Nanobody design against the PUA domain of glutamate 5-kinase

An arginine stands at the edge of this site, in a loop just beyond a β-strand and a patch of hydrophobic side chains. The target is the PUA domain of Escherichia coli glutamate 5-kinase, and the binder is a 126-residue nanobody. All structures and binding effects here are computed, not measured.

Target sequence: AGEITVDEGATAAILERGSSLLPKGIKSVTGNFSRGEVIRICNLEGRDIAHGVSRYNSDALRRIAGHHSQEIDAILGYE

Starting nanobody: EVQLVESGGGLVQPGGSLRLSCAASGRTFSIDAMAWYRQAPGKGRELVAGIVSGAGTAYADSVKGRFTISRDNAKNTLYLQMNSLRPEDTAVYYCAAGRGSPIFAFIYRPGSYDYWGQGTLVTVSS

Modelled complex:
Amino acid sequence: AGEITVDEGATAAILERGSSLLPKGIKSVTGNFSRGEVIRICNLEGRDIAHGVSRYNSDALRRIAGHHSQEIDAILGYE
Amino acid sequence: EVQLVESGGGLVQPGGSLRLSCAASGRTFSIDAMAWYRQAPGKGRELVAGIVSGAGTAYADSVKGRFTISRDNAKNTLYLQMNSLRPEDTAVYYCAAGRGSPIFAFIYRPGSYDYWGQGTLVTVSS
């Protein structure tokens, strides 16, 4: 399906807390996938650190990557 | 303050079927992801299936095509329909629930779930 690469801060949050990934922590999005697909989450070195069900399609994730969570609705034009 | 209670476990022959239920009560409005995990004797807990509100479902490879997860939001009840059961499906099955994150639901990690049931035993044997 696809994968995303996250920064060191996001890596630590995911490994320590298990459920915290913010758009600001996303460095890149690879592949094409739809909302609801299982994708891989990798650290900056390319190691697989988690899997998850994506709440956004790949194009949407690319647009919000690096931004604050509060900006999601404005960037995507969704409610 | 979410309570999860599983039911529907029991003894069944190979090839048989069971339907597990998990009733959720309490402050359930914050629940975003629910899952079934199982633990066979001497092994760790492993994901069987997960469901994320508004996004979808995922299954362990070993149960794909045989098990179906579903959720009745009106009743706050999670179900697992288990068909074509095999002896290796023998385990205690646990219901789990969590809030998820804004971008992903990390359904494969037990630490992602804040609430767990006590488990229901499924034994598949002749």
């Amino acid at each position: 399906a696809g994968e995303i690469t996250v920064d060191e801060g996001a890596t630590a949050a995911i490994l320590e807390r298990g459920s915290s990934l913010l758009p600001k922590g996303i460095k890149s999005v690879t592949g094409n996938f739809s909302r609801g697909e299982v994708i891989r989450i990798c650290n900056l070195e390319g190691r697989d650190i988690a899997h998850g069900v994506s709440r956004y399609n790949s194009d949407a994730l690319r647009r919000i990557a690096g931004h604050h969570s509060q900006e999601i609705d404005a960037i995507l034009g969704y409610e | 303050e979410v309570q999860l209670v599983e039911s529907g476990g029991g003894l069944v022959q190979p090839g048989g079927s069971l339907r597990l239920s998990c009733a959720a009560s309490g402050r359930t409005f914050s629940i975003d992801a629910m899952a079934w995990y199982r633990q066979a004797p001497g092994k760790g807990r492993e994901l069987v299936a997960g469901i994320v509100s508004g996004a979808g479902t995922a299954y362990a490879d070993s149960v794909k095509g045989r098990f179906t997860i579903s959720r009745d939001n009106a009743k706050n009840t999670l179900y697992l329909q288990m068909n074509s059961l095999r002896p290796e499906d023998t385990a205690v099955y646990y219901c789990a629930a969590g809030r998820g994150s804004p971008i992903f639901a990390f359904i494969y990690r037990p630490g992602s779930y804040d609430y767990w049931g006590q488990g229901t035993l499924v034994t598949v044997s002749s």

Numbering is sequential along each chain, not an antibody scheme. The arginine, target Arg55, initially forms a salt bridge with binder Asp32 in CDR1. Most other contacts come from CDR3, where binder Ile103 and Ala105 hydrogen-bond, backbone to backbone, with target Arg55 and Val53, while binder Phe104 and Phe106 cover the hydrophobic patch. Each round modifies the parent sequence, meaning the best design so far.

Round 1. V52L in CDR2 is evaluated with P102Y and F106L in CDR3. This variant is predicted to bind more weakly than the parent sequence. In the parent, binder Val52 rests on target Val53, binder Pro102 only grazes the surface, and binder Phe106 lies against target Ile14, Leu21, Ile41 and Ala50. Leucine may fill that broad patch less well, but the variant has no reliable pose and the three effects cannot be separated.

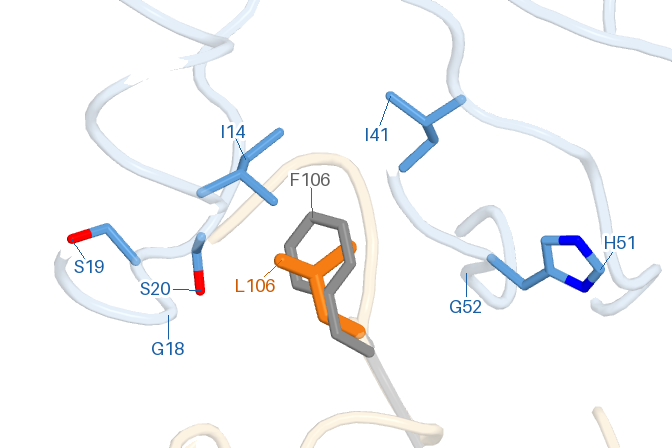
F106L near target Ile14, Ile41 and His51, with the old side chain gray, the new one orange and target residues blue. Dashes in these pictures mark polar contacts in a single prediction; the text follows the consensus of the predictions, so the two can differ.

Round 2. Relative to the parent sequence, G100L in CDR3 seems to leave predicted complex formation about the same. Binder Gly100 only brushes target Ser19, so there may be little to disturb, although the leucine cannot be placed with confidence. The parent is kept.

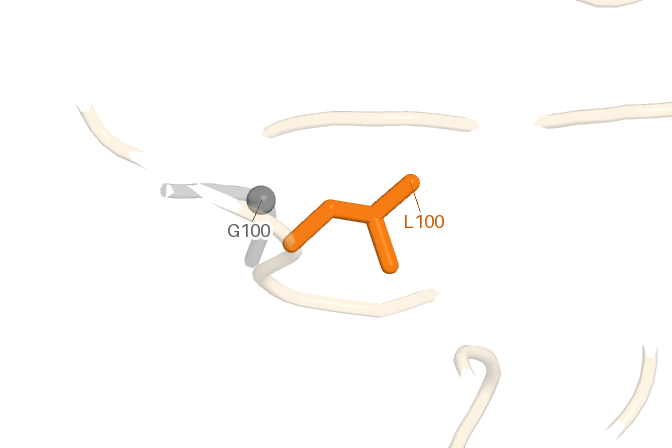
G100L, with no target residue near enough to draw.

Round 3. What S101H in CDR3 does to predicted binding is reduce it. Binder Ser101 has only glancing contact with target Ser19, Ser20, Leu21 and Arg55, and the histidine's placement is uncertain. The contacts do not explain the loss, and the replacement is dropped.

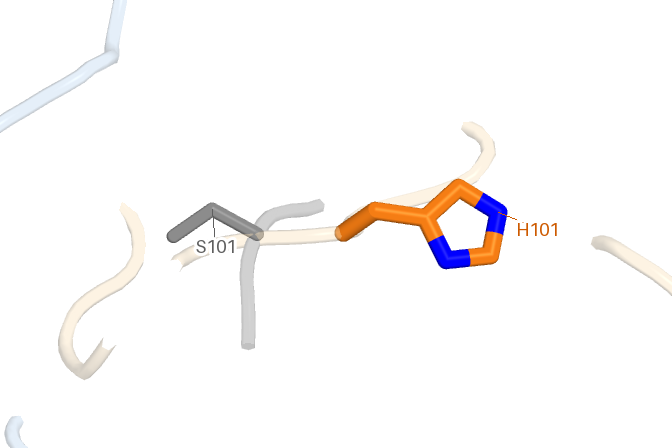
S101H, with the old binder overlaid on the new pose and no target residue within drawing range.

Round 4. With F104I, A105F, I107L and R109N in CDR3, the nanobody is expected to associate more readily than the parent sequence. Binder Ile104 keeps the phenylalanine's contacts with target Ile4, Ile39, Gly52 and Ser54, gives up Leu21 and Ile41, and adds Val53. Binder Phe105 preserves the backbone hydrogen bond to target Val53, and binder Leu107 still leans on that valine. Binder Asn109 loses the arginine's hydrogen bonds to the backbone of target Ile14 and Leu15. Elsewhere, binder Ser101 gains a backbone hydrogen bond to target Arg55, and binder Phe106 leaves target Ser19. The loop may sit better along the strand, but no single replacement can be credited. All four carry forward.

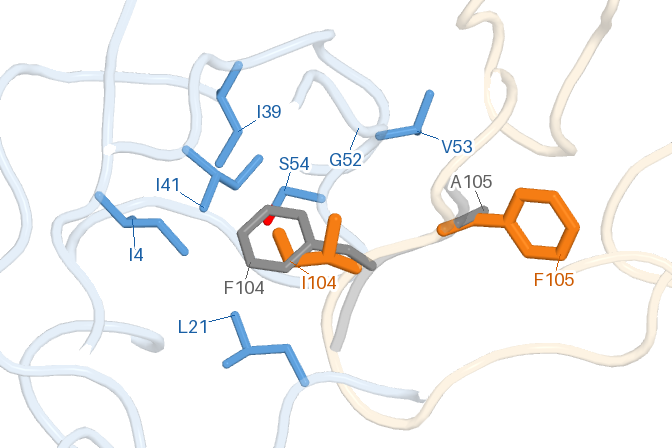
F104I and A105F beside target Ile4, Ile39, Gly52, Val53 and Ser54.

Round 5. The computed binding call for S101R, I103V, I104F and F105D in CDR3 is a large loss. In the parent, binder Ser101 hydrogen-bonds to target Ser20 and Arg55, binder Ile103 nestles among target Leu21, Leu22, Pro23, Ile26 and Tyr56, and binder Ile104 and Phe105 follow the strand. No dependable pose emerges for the variant. Trimming binder Ile103 or putting a carboxylate near hydrophobic surface could each be costly. None of the four is kept.

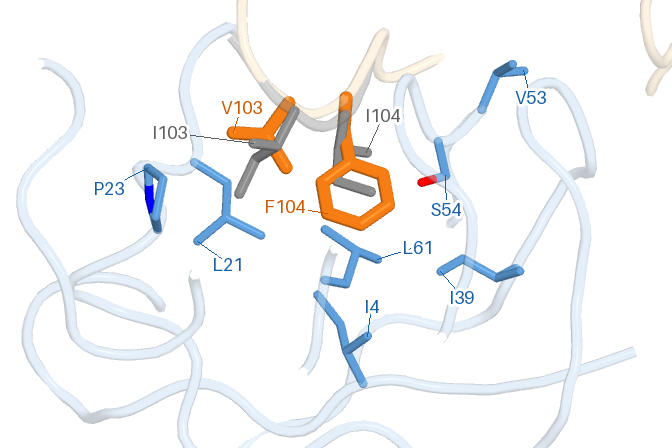
I104F and I103V among target Ile4, Leu21, Pro23, Ile39 and Val53.

Round 6. S101K is evaluated alone and is predicted to bind about as strongly as the parent sequence. The serine's hydrogen bonds to target Ser20 and Arg55 give way to lysine packing against that arginine. Binder Pro102 picks up a backbone hydrogen bond to target Arg55, while binder Ile104 loses target Ile39. These changes may cancel out, and the parent stands.

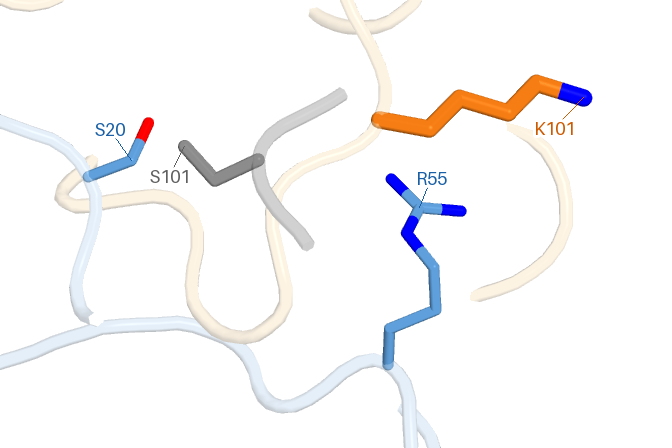
S101K next to target Ser20 and Arg55.

Round 7. Relative to the parent sequence, the CDR3 set I103F, F105K, N109V and G111A seems to strongly disfavor modelled complex formation. Binder Asn109 and Gly111 hardly reach the target, whereas binder Ile103 and Phe105 both bond to its backbone. A bulkier ring at 103 or a charge at 105 might upset that pairing, though there is no trustworthy pose to check. The set is discarded.

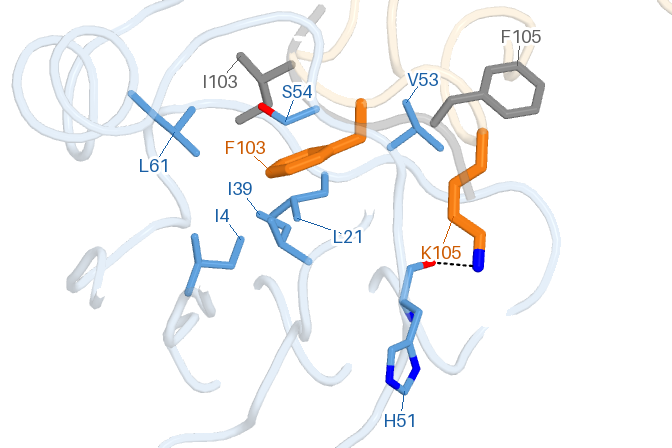
I103F and F105K with target Leu21, His51, Val53 and Ser54.

Round 8. What G56V in CDR2 does to predicted binding is improve it. Binder Gly56 skims target Gly36, and the valine makes no lasting target contact. However, binder Thr57 now meets target Val53, and binder Leu107 adds target Gly52. The benefit looks indirect, perhaps because valine restricts a flexible loop. This variant becomes the parent sequence.

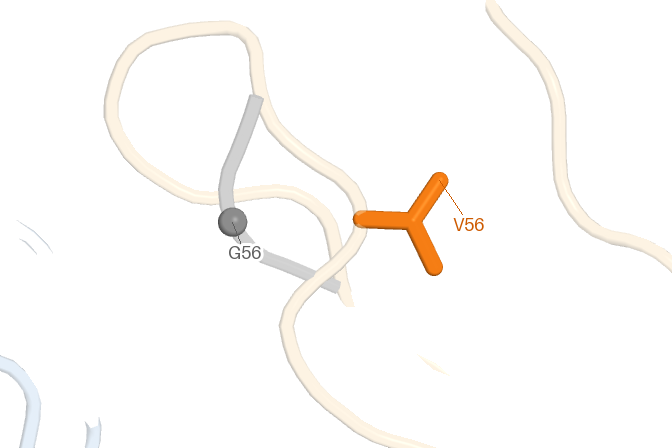
G56V, with the old binder superposed on the new pose and no target residue close enough to show.

Round 9. Carrying G100L, S101K and G111S in CDR3, the nanobody is expected to associate more readily than the parent sequence. Binder Leu100, like the glycine, has no persistent contact. Binder Lys101 trades a backbone hydrogen bond to target Arg55 for a light touch, and binder Ser111 newly grazes target Arg17. Binder Ile103 gains packing against target Leu21, while binder Asp32 loses its salt bridge. G100L and S101K are each neutral on earlier parents, so the gain could reflect G111S, the combination or the changed background. All three carry forward.

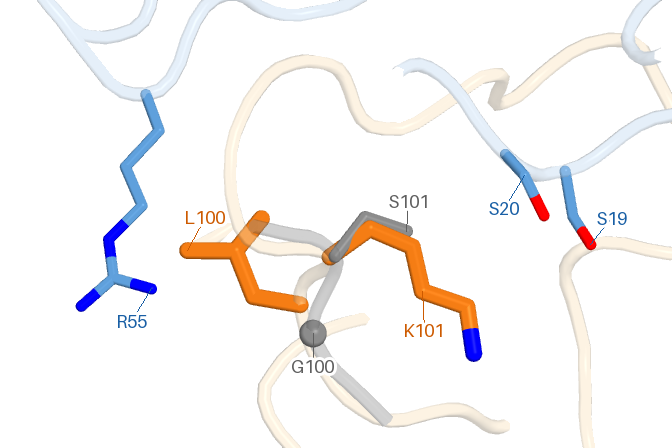
S101K and G100L near target Ser19, Ser20 and Arg55.

Round 10. The computed binding call for L107V in CDR3 is a large loss. Binder Leu107 lies across target Gly52 and Val53, and the valine variant cannot be positioned reliably. Since both isoleucine and leucine reach target Val53 from here, valine is plausibly too short. Leucine stays.

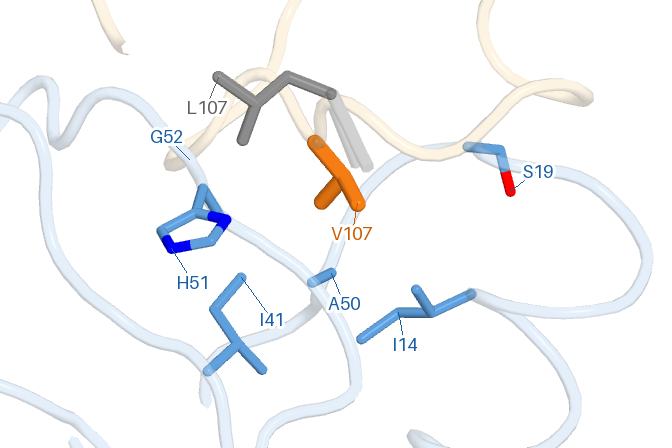
L107V near target Ile41, Ala50, His51 and Gly52, with the old binder overlaid on the new pose.

Round 11. Y108G in CDR3 is evaluated, and this variant is predicted to bind more weakly than the parent sequence. Binder Tyr108 rests against target His51, a contact glycine does not keep. Binder Leu107 leaves target Val53 for Val38 and a backbone hydrogen bond with His51, and binder Pro102 meets target Ser20. These additions apparently do not make up for the missing ring, so tyrosine stays.

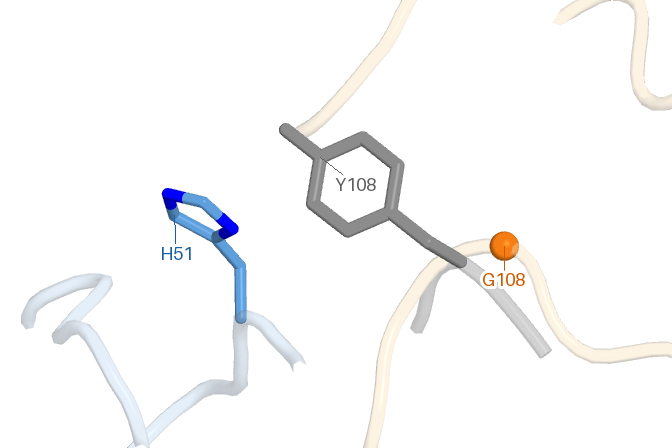
Y108G beside target His51.

Round 12. Relative to the parent sequence, P102Q, L107T and N109S in CDR3 seem to sharply disfavor modelled complex formation. Binder Pro102 and Asn109 make only marginal contacts, while binder Leu107 covers target Gly52 and Val53. Threonine is as short as valine and more polar, so the result fits round 10, although the pose is unresolved and the other replacements may contribute. The parent is unchanged.

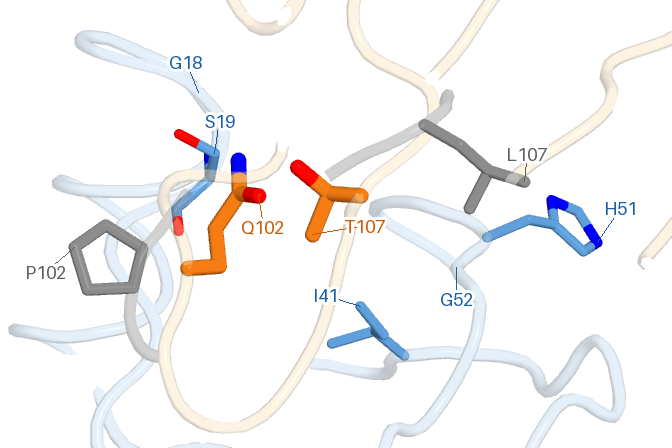
L107T and P102Q with target Ser19, Ile41, His51 and Gly52, the old binder superposed on the new pose.

Round 13. What the CDR3 combination I103D, F105W, F106H and N109H does to predicted binding is reduce it greatly. In the parent, binder Ile103 contacts target Leu21, Pro23 and Tyr56, and binder Phe106 contacts target Ile14, Leu21, Ile41 and Ala50. Aspartate and histidine probably suit these largely nonpolar surfaces poorly. With four replacements and no credible pose, the cause remains open, and none is retained.

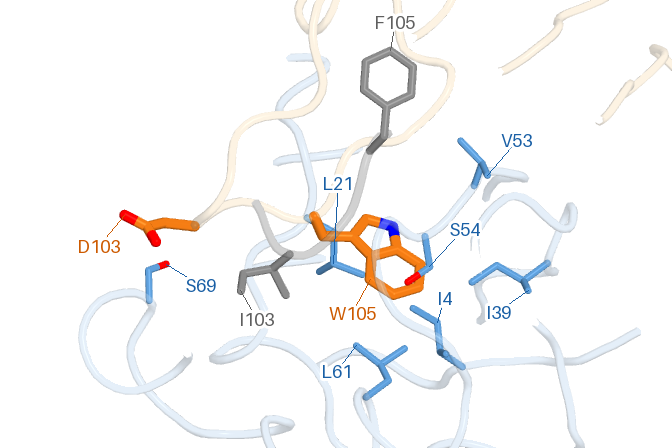
I103D and F105W near target Ile4, Leu21, Ile39 and Val53, with the old binder overlaid on the new pose.

Round 14. With K101R in CDR3, the nanobody is expected to associate more readily than the parent sequence. Binder Lys101 brushes target Arg55, and the new arginine adds only a faint contact with target Ser19, too little to explain the gain. The result suggests that arginine here is not by itself behind the loss in round 5, though the background differs. The replacement is kept.

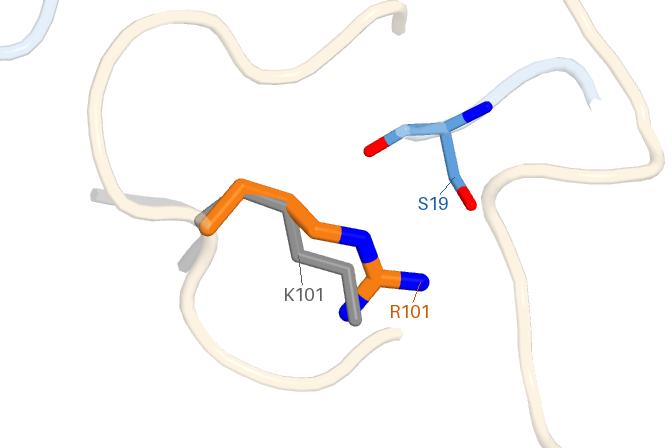
K101R beside target Ser19.

The best design overall is the round 14 variant: EVQLVESGGGLVQPGGSLRLSCAASGRTFSIDAMAWYRQAPGKGRELVAGIVSGAVTAYADSVKGRFTISRDNAKNTLYLQMNSLRPEDTAVYYCAAGRLRPIIFFLYNPSSYDYWGQGTLVTVSS

It carries G56V, G100L, S101R, F104I, A105F, I107L, R109N and G111S. Its predicted binding is far better than that of the starting nanobody, and its interface is modelled with moderate confidence.

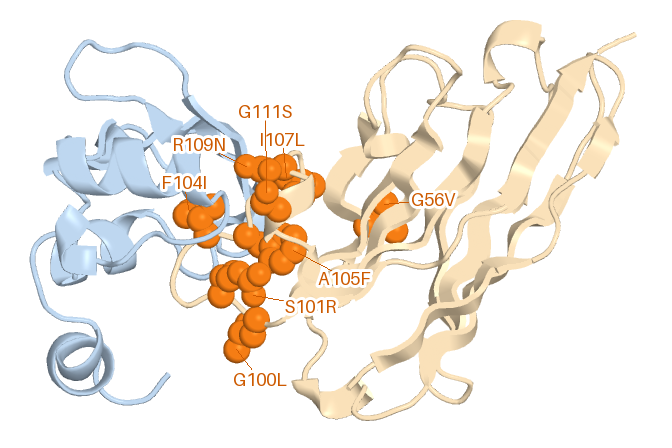
The whole final complex, with the target pale blue, the binder pale orange and side chains that differ from the start as orange spheres.

For this target, the predictions favor a hydrophobic CDR3 stretch whose backbone pairs with target Arg55 and Val53 through binder positions 103 and 105. The preferred side chains are isoleucine at 103 against target Leu21, Pro23 and Tyr56, and phenylalanine at 106 over target Ile14, Ile41 and Ala50. Isoleucine at 104, against target Ile4 and Ile39, and phenylalanine at 105 complete that core, though all four positions are tested only in combinations. Single replacements support leucine at 107 across target Gly52 and Val53, and tyrosine at 108 against target His51.

At the binder's periphery, the predictions favor valine at 56 and arginine at 101, and they do not require the original salt bridge. They argue against shortening the side chain at 107, removing the ring at 108 or placing histidine at 101. Less directly, they also disfavor charge at 103 or 105 and smaller or more polar side chains at 106.